Researcher: The target is a Pseudomonas MarR family winged helix-turn-helix transcriptional regulator: MSNLNLSEATTTPLWLINKLGEGLRQRTLADHMGLEGQSLVRLLDQLENAGLVVRRDDPSDRRAKALYLTDAGRKLAEQAELVVRKIRARLLDDVPAEHLAIIDGVFDKIITAASD

The starting design is a 93-residue minibinder: MSKDAWKQLEEILEKLLEFVEKFVKKGGKGSPGEGFLVRFLRKLLAYLAKAIAALANNDDDSEEDIDKLKDHAKILKDIVRDQIRDRKDKKDD

Backbone model:
């Protein structure tokens, strides 16, 4: 598929690279997306050919590739964030603020316990 | 990392997964849209459940899996915190 505008196939990887931070390892992105390495490489080839992503060698491991957004990729990642916000609002608008705060606290506990 | 700490995490995450899945199912009724975030959240929650189960039962590979768990929890936390912030902004007019 050569048409790489804001679609399901482009929204997730661009959004994740932006959210997790540029320099994200290719394998880490694959794990978050639940993709096998070959499927991710094919997707990243498409994104790179479209001028949205750049792969660079990791100085500490030449076999590892780190992922960066181009200016066009960042603009699409920002547009993806807007889509995520709209859908998130639909899912969570009727959740009481009290419940959202409880969920937030649970994630804090998970992050803290995983760090110790 | 103690197995007791991981068991506590698993129990908390299971309750959280049930809670979020209920809201995802409810939100799906309102708008069929692209469904992207709903499918993404389901995948993310399924991955967290699998990662926690693997960590609870297999300690030797846990450092990389702990980093993945933290990253997934941060993503979900950011989603929740953004909703809280957006709701406060609307209420303040």
């Amino acid at each position: 598929m050569s048409n790489l505008n804001l679609s399901e196939a482009t929204t997730t990887p661009l959004w994740l690279i932006n959210k997790l931070g540029e320099g994200l390892r290719q394998r880490t992105l694959a794990d978050h997306m639940g993709l096998e390495g070959q499927s991710l490489v094919r997707l990243l080839d498409q994104l790179e050919n479209a001028g949205l992503v750049v792969r660079r060698d990791d100085p500490s491991d030449r076999r590892a590739k780190a992922l960066y957004l181009t200016d066009a990729g960042r603009k699409l990642a920002e547009q993806a964030e807007l889509v995520v916000r709209k859908i998130r609002a639909r899912l969570l608008d009727d959740v009481p603020a009290e419940h959202l705060a409880i969920i937030d606290g649970v994630f804090d506990k998970i992050i803290t316990a995983a760090s110790d | 990392m103690s197995k007791d700490a991981w068991k506590q995490l698993e129990e908390i995450l299971e309750k959280l997964l049930e809670f979020v899945e209920k809201f995802v199912k409810k939100g799906g009724k309102g708008s069929p849209g692209e469904g992207f975030l709903v499918r993404f959240l389901r995948k993310l929650l399924a991955y967290l459940a699998k990662a926690i189960a693997a960590l609870a039962n297999n300690d030797d590979d846990s450092e990389e899996d702990i980093d993945k768990l933290k990253d997934h929890a941060k993503i979900l936390k950011d989603i929740v915190r953004d909703q809280i912030r957006d709701r406060k902004d609307k209420k303040d007019d």

How does it sit?

Modeller: All structures and changes in binding discussed here are computed, not measured. The binder's helix 1 lays Leu9, Ile12 and Leu16 against target Ile110, Val106 and Ile103. Helix 2 sets Phe36 and Leu37 near target Val84, and Phe40 against target Thr12, Trp15 and Leu16. Helix 3 covers target Phe107 and forms salt bridges with target Lys19, Arg88, Asp104 and Asp108.

Researcher: The first round mutates the binder with Lys15Glu and Phe40Tyr. What happens?

Modeller: Lys15 has no lasting contact, while Phe40 occupies that patch around target Trp15. The pair gives a predicted gain and is kept. Tyr40 holds the patch and adds a hydrogen bond to target His32, whereas Glu15 only grazes target His99. The new hydroxyl is a plausible cause, though the mutations come together.

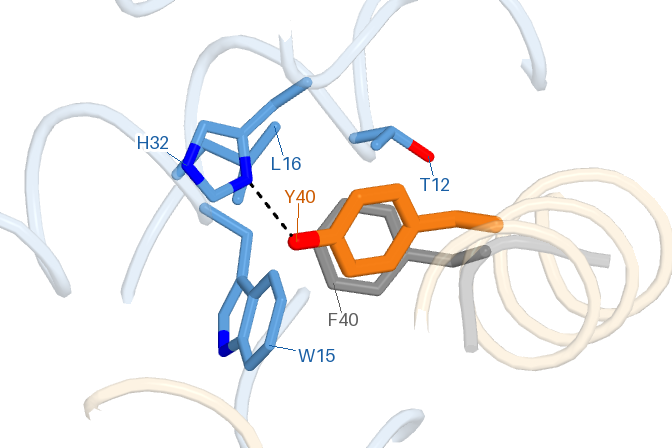
Phe40Tyr by target Thr12, Trp15, Leu16 and His32, with the old side chain gray, the new orange and target residues blue. In every panel, a dashed line is a polar contact in that particular model; the text counts only contacts that most of the models share.

Researcher: What about reversing that with Tyr40Phe, alongside Lys70Glu?

Modeller: Tyr40 bonds to target His32, and Lys70 touches target Ile111. This version is predicted to bind more weakly and is dropped. Phe40 loses the bond and its contact with target Thr12 and Trp15, while Glu70 hydrogen-bonds to target Ser115. That again suggests the hydroxyl helps seat the ring.

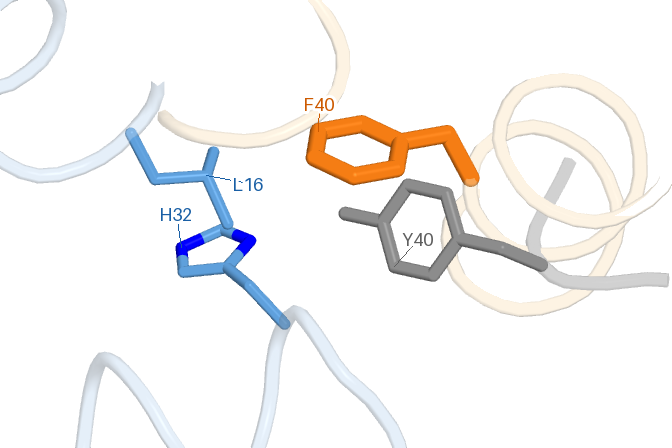
Tyr40Phe by target Leu16 and His32, with the old binder overlaid on the new pose.

Researcher: And Gly35Ser with Lys68Phe?

Modeller: Gly35 brushes target Glu8, and Lys68 brushes target Asp31. The predicted loss is large, so neither stays. Ser35 makes only faint contacts, and Phe68 rests on target Asp31. An aromatic ring is a poor partner for a carboxylate, which may contribute.

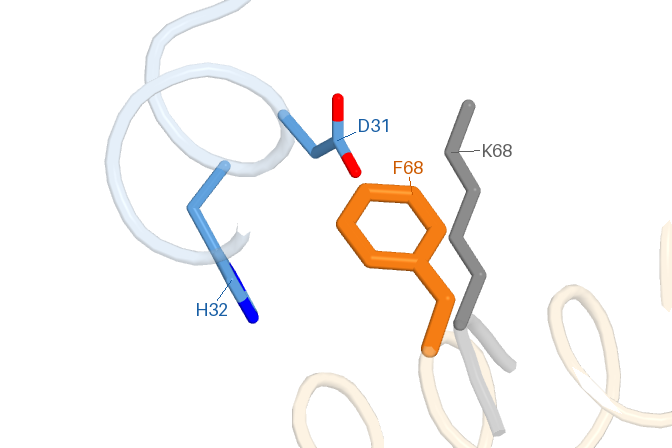
Lys68Phe near target Asp31 and His32.

Researcher: How do Ala5Glu, Leu37Val and Lys77Arg fare?

Modeller: Ala5 has no steady partner. Leu37 touches target Thr11, Thr12, Val83, Val84 and Ile87, and Lys77 lies against target Asp104, Phe107, Asp108 and Ile111. The trio is predicted to improve binding and joins the best design so far. Glu5 forms a salt bridge with target Lys109, Arg77 forms one with target Asp108, and Val37 keeps target Val83, Val84 and Ile87. Binder Glu34 also pairs with target Lys86, so better charge matching is a likely reason.

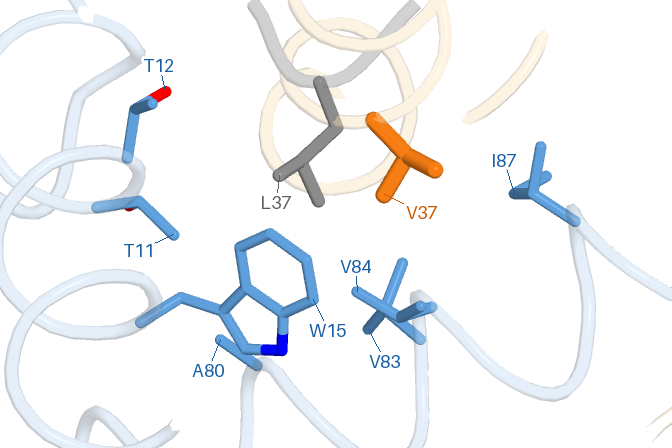
Leu37Val among target Thr11, Thr12, Val83, Val84 and Ile87.

Researcher: What do Ile12His and Phe23Ile do?

Modeller: Ile12 nestles among target His99, Ile102 and Ile103, and Phe23 leans on target Arg90. They are predicted to impair binding severely and are discarded. His12 just reaches target Val106, Ile23 meets target Leu91, and binder Leu9 leaves target Ile103. In this design, the combination seems to displace helix 1.

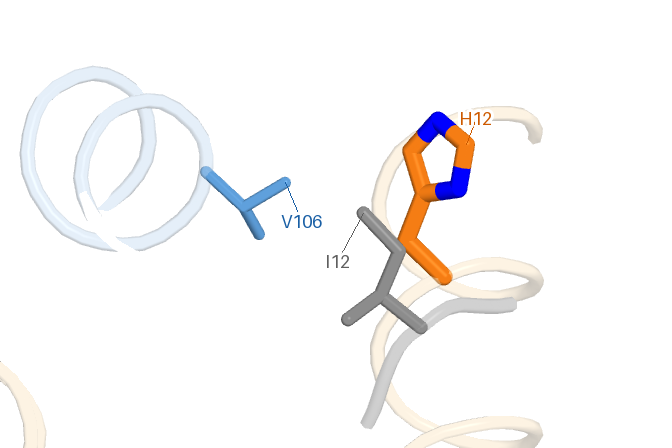
Ile12His by target Val106, with the old binder overlaid on the new pose.

Researcher: Next, Pro32Gln, Ile52Val and Asp60Glu?

Modeller: Only Ile52 has a steady partner, target Phe107. The set is predicted to be neutral and is not kept. Val52 preserves that contact, Gln32 skims target Glu8, and Glu60 stays clear, so little seems to change chemically at the interface.

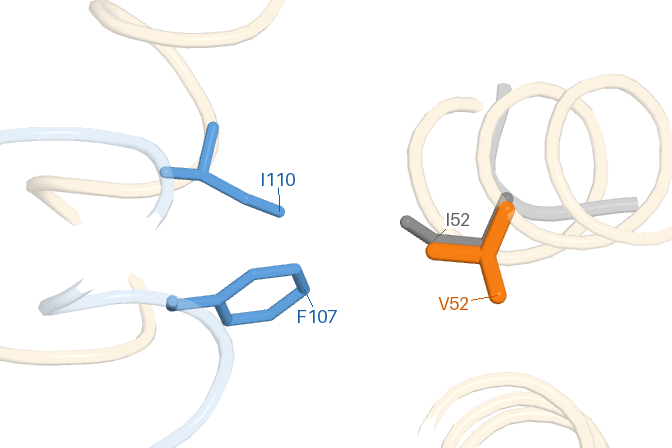
Ile52Val near target Phe107 and Ile110.

Researcher: What of Gly33Ala and Ile84Leu?

Modeller: Gly33 lightly touches target Val83, and Ile84 sits on target Leu100. Predicted binding is about the same, so the best design so far stands. Ala33 settles against target Val83 and Leu84 adds target Ala97, apparently too little to matter.

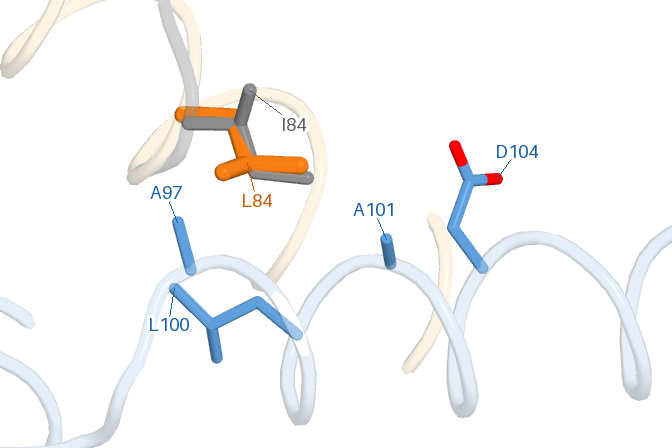
Ile84Leu near target Ala97, Leu100, Ala101 and Asp104.

Researcher: And Phe36Ile, Tyr40His and Ile66Glu together?

Modeller: Phe36 spans target Glu8, Thr11, Thr12, Ala80, Val83 and Val84. Tyr40 links target Trp15's patch to His32, and Ile66 has no stable contact. A large predicted loss rules the set out. Ile36 touches only target Trp15, and Glu66 grazes target Ala114. His40 still bonds to target His32 but leaves the patch, suggesting that the bond cannot replace hydrophobic packing.

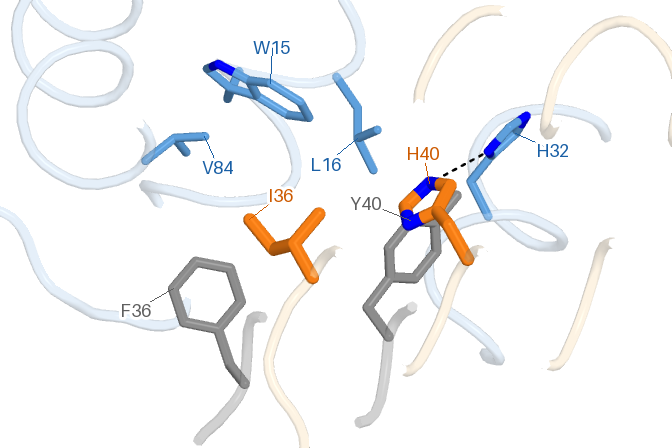
Phe36Ile and Tyr40His near target Trp15, Leu16, His32 and Val84, with the old binder overlaid on the new pose.

Researcher: How about Asp59Glu with Lys70Val?

Modeller: Asp59 is in a loop without a target partner. Lys70 touches target Ile110 and Ile111 and hydrogen-bonds to target Ser115 and the Ala113 backbone. No real change is predicted, and neither is adopted. Glu59 remains free, and Val70 keeps only target Ile111. Bonds near the target's chain end may be worth little.

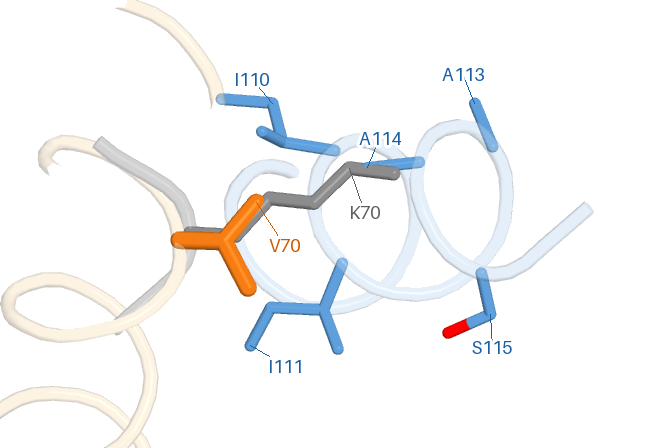
Lys70Val near target Ile110, Ile111, Ala113 and Ser115.

Researcher: What follows from Leu9Lys and Arg77Met?

Modeller: Leu9 lies on target Ile103, Val106 and Phe107, and Arg77 pairs with target Asp108. The variant is predicted to bind far more weakly and is dropped. Lys9 holds no contact, while Met77 packs without a salt bridge. Putting charge on a greasy surface and removing it beside an acid could both be costly.

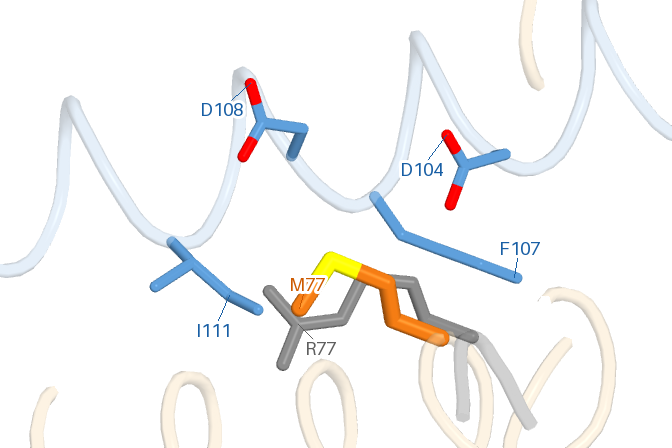
Arg77Met by target Asp104, Phe107, Asp108 and Ile111.

Researcher: And Gly33Ala again, now with Lys74Ile?

Modeller: Gly33 skims target Val83, and Lys74 skims target Ile111. This round is predicted to be neutral, so nothing carries forward. Ala33 meets target Val83, and Ile74 meets target Leu20 and Ile111. Contacts lost by binder Phe36 and Val37 may offset that packing.

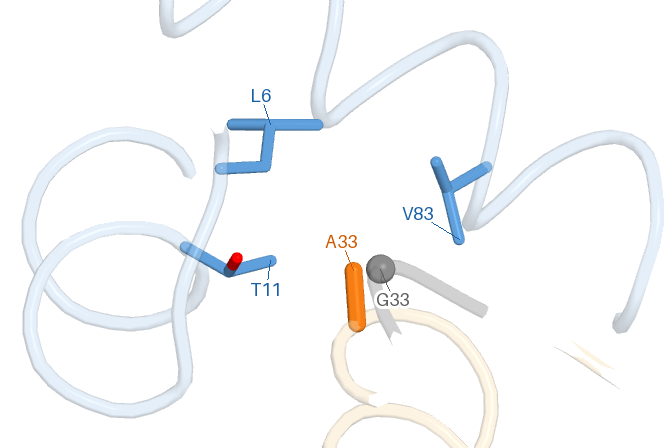
Gly33Ala near target Leu6, Thr11 and Val83.

Researcher: What about Arg77Gln and Gln83Gly?

Modeller: Arg77 has its salt bridge to target Asp108, and Gln83 hydrogen-bonds to target Arg88 and touches target Leu92. The result is a predicted loss, and both are rejected. Gln77 hydrogen-bonds to target Asp104 instead, while Gly83 hardly reaches its neighbours. The lost charge pair, the lost side chain or glycine's weak helix preference could each contribute.

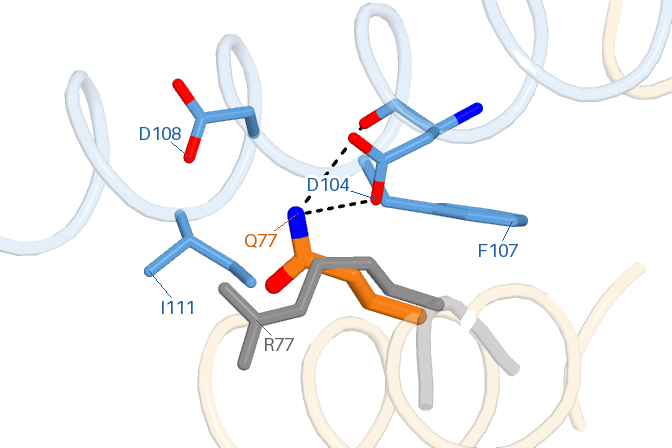
Arg77Gln by target Asp104, Phe107, Asp108 and Ile111.

Researcher: Then Val37Ile, Tyr40His and Lys43Trp?

Modeller: Val37 contacts target Val83, Val84 and Ile87, Tyr40 sits between target Trp15 and His32, and Lys43 brushes target Met33. They are predicted to impair binding greatly and are set aside. Ile37 keeps the same partners and Trp43 lies against target His32 and Gly34, but His40 loses the hydrogen bond and most packing. Histidine again looks a poor substitute, though the bulky tryptophan may share the blame.

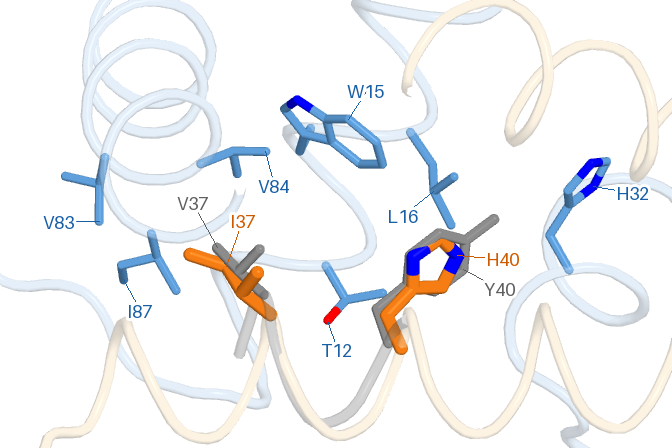
Tyr40His and Val37Ile with target Trp15, His32, Val83, Val84 and Ile87.

Researcher: How do Phe36Tyr, Asp67His and Leu76Glu turn out?

Modeller: Phe36 stretches between target Glu8 and Val84, Asp67 has no partner, and Leu76 covers target Ile103 and Phe107. The set is predicted to be strongly deleterious and is not kept. Tyr36 retains only target Thr12, His67 stays free, and Glu76 sits against target Phe107. Burying a carboxylate there is probably expensive, though its effect is not isolated.

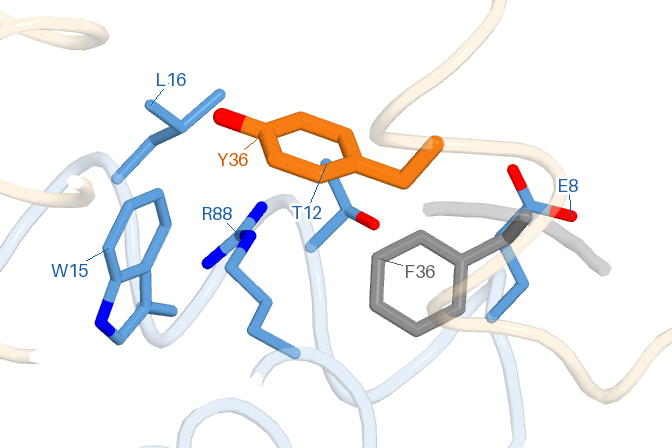
Phe36Tyr near target Glu8, Thr12 and Trp15, with the old binder overlaid on the new pose.

Researcher: What of Gly33Ala, Phe36Asn and Val80Ala?

Modeller: Gly33 grazes target Val83, Phe36 has that same broad footprint, and Val80 touches target Leu100 and Ile103. This variant is predicted to bind more tightly and becomes the best design so far. Ala33 meets target Thr11, Asn36 hydrogen-bonds to the backbone of target Glu8, and Ala80 keeps target Ile103. Binder Lys43 also bonds to the backbone of target Met33. Smaller side chains may let helix 2 settle into these bonds, but no single mutation can take the credit.

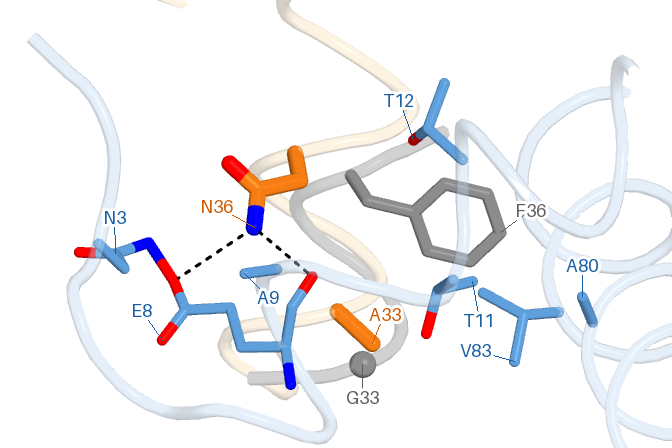
Phe36Asn and Gly33Ala near target Glu8, Thr11, Thr12 and Val83.

Researcher: And Lys74Ile with Asp86Glu?

Modeller: Lys74 now bonds to the backbone of target Lys19, and Asp86 pairs with target Arg85 and Arg88. Predicted binding holds level, and neither is retained. Ile74 trades the bond for contact with target Ile111, while Glu86 keeps both salt bridges, suggesting that charge matters more than length there.

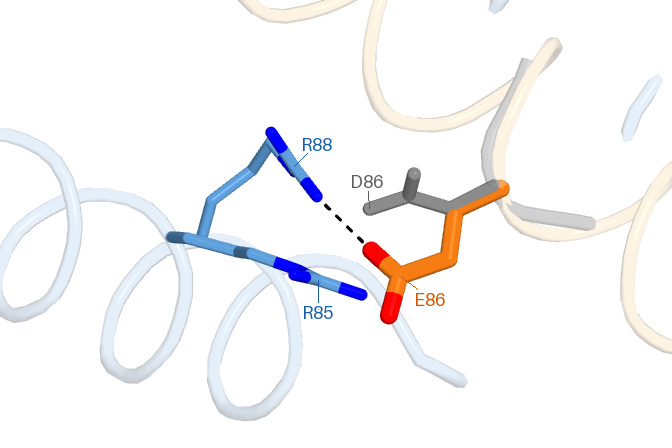
Asp86Glu by target Arg85 and Arg88.

Researcher: What happens with Phe19Asn, Gln83Asp and Ile84Leu?

Modeller: Phe19 rests on target Leu91, Gln83 bonds to target Arg88, and Ile84 touches target Leu100. They are predicted to be neutral and are left out. Asn19 hydrogen-bonds to target Asp94 and the Leu91 backbone, and Leu84 adds target Ala97 and Ala101. Asp83 gains a salt bridge to target Arg88 as binder Asp82 loses its own, so the exchange may cancel.

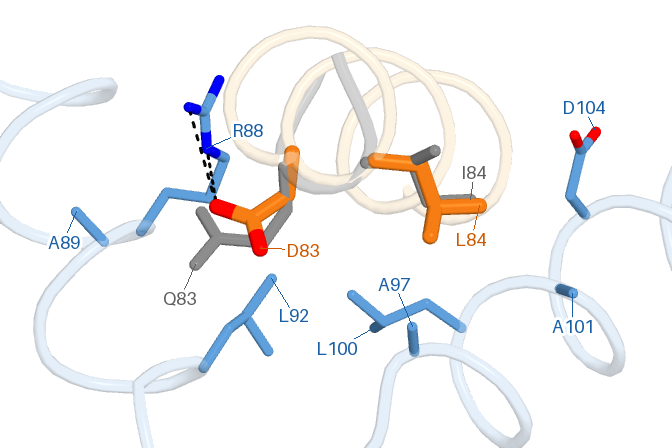
Gln83Asp and Ile84Leu near target Arg88, Leu92, Ala97 and Leu100.

Researcher: How about Phe23Ile, Pro32Gln and Ile84Leu?

Modeller: Phe23 contacts target Arg90 and Leu91, Pro32 target Glu8, and Ile84 target Leu100. There is no clear predicted gain or loss, so the design stays unchanged. Ile23 keeps target Leu91, Gln32 keeps target Glu8, and Leu84 again adds target Ala97 and Ala101. The main packing survives, which probably explains the tolerance.

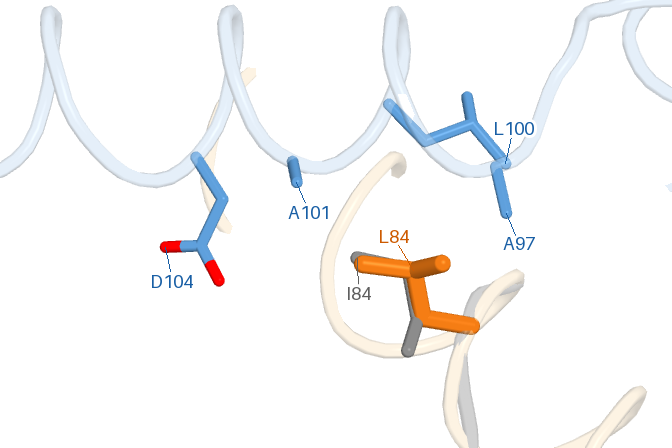
Ile84Leu by target Ala97, Leu100, Ala101 and Asp104.

Researcher: And Ile12His with Phe19Asn?

Modeller: Ile12 lies among target His99, Ile102 and Ile103, and Phe19 on target Leu91. The pair is predicted to be neutral and is not adopted. His12 keeps those partners, and Asn19 again bonds to target Leu91 and Asp94. Ile12His and Phe23Ile are thus tolerated in separate rounds, so their earlier predicted loss presumably depends on their pairing or on the surrounding design.

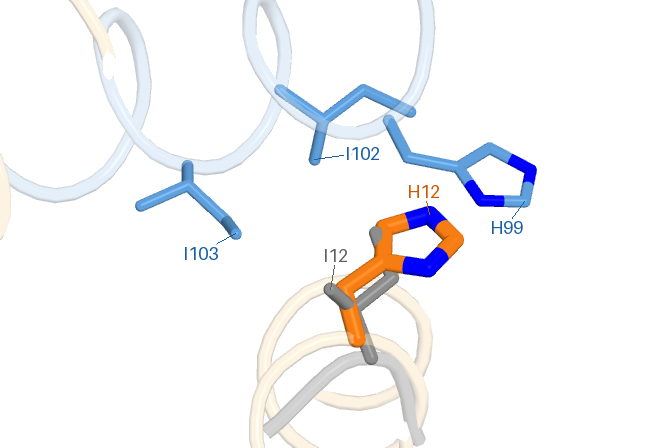
Ile12His among target His99, Ile102 and Ile103.

Researcher: Which design is best overall?

Modeller: The one carrying Ala5Glu, Lys15Glu, Gly33Ala, Phe36Asn, Leu37Val, Phe40Tyr, Lys77Arg and Val80Ala. It is predicted to bind far more tightly than the start, with a confidently modelled interface: MSKDEWKQLEEILEELLEFVEKFVKKGGKGSPAEGNVVRYLRKLLAYLAKAIAALANNDDDSEEDIDKLKDHAKILRDIARDQIRDRKDKKDD

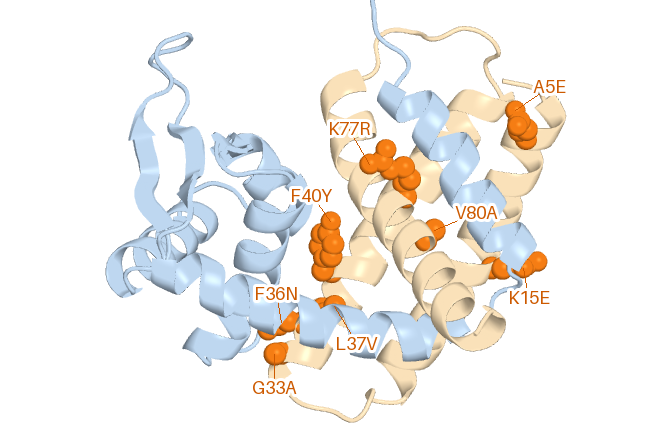
The final complex, with the target pale blue, the binder pale orange and side chains that differ from the start as orange spheres.

Researcher: So what does this target want from a binder?

Modeller: Mutations come in groups here, so single-position preferences are inferences. The predictions favor hydrophobic side chains, binder Leu9 and Leu76, over target Ile103 and Phe107. At binder position 40 they favor tyrosine, which both covers the patch around target Trp15 and bonds to target His32. Nearby they favor compact Ala33, Asn36 and Val37, with Ala80 on helix 3.

They also favor complementary charges: binder Glu5 facing target Lys109, Glu34 facing target Lys86, Arg77 facing target Asp108, and an acid at 86 facing target Arg85 and Arg88. Binder positions 19, 32, 74 and 84 tolerate the substitutions tried, without predicted gain.

The predictions argue against charge at binder positions 9 and 76, histidine at 40, an uncharged residue at 77 and, more tentatively, glycine at 83 or bulky aromatics at 43 and 68.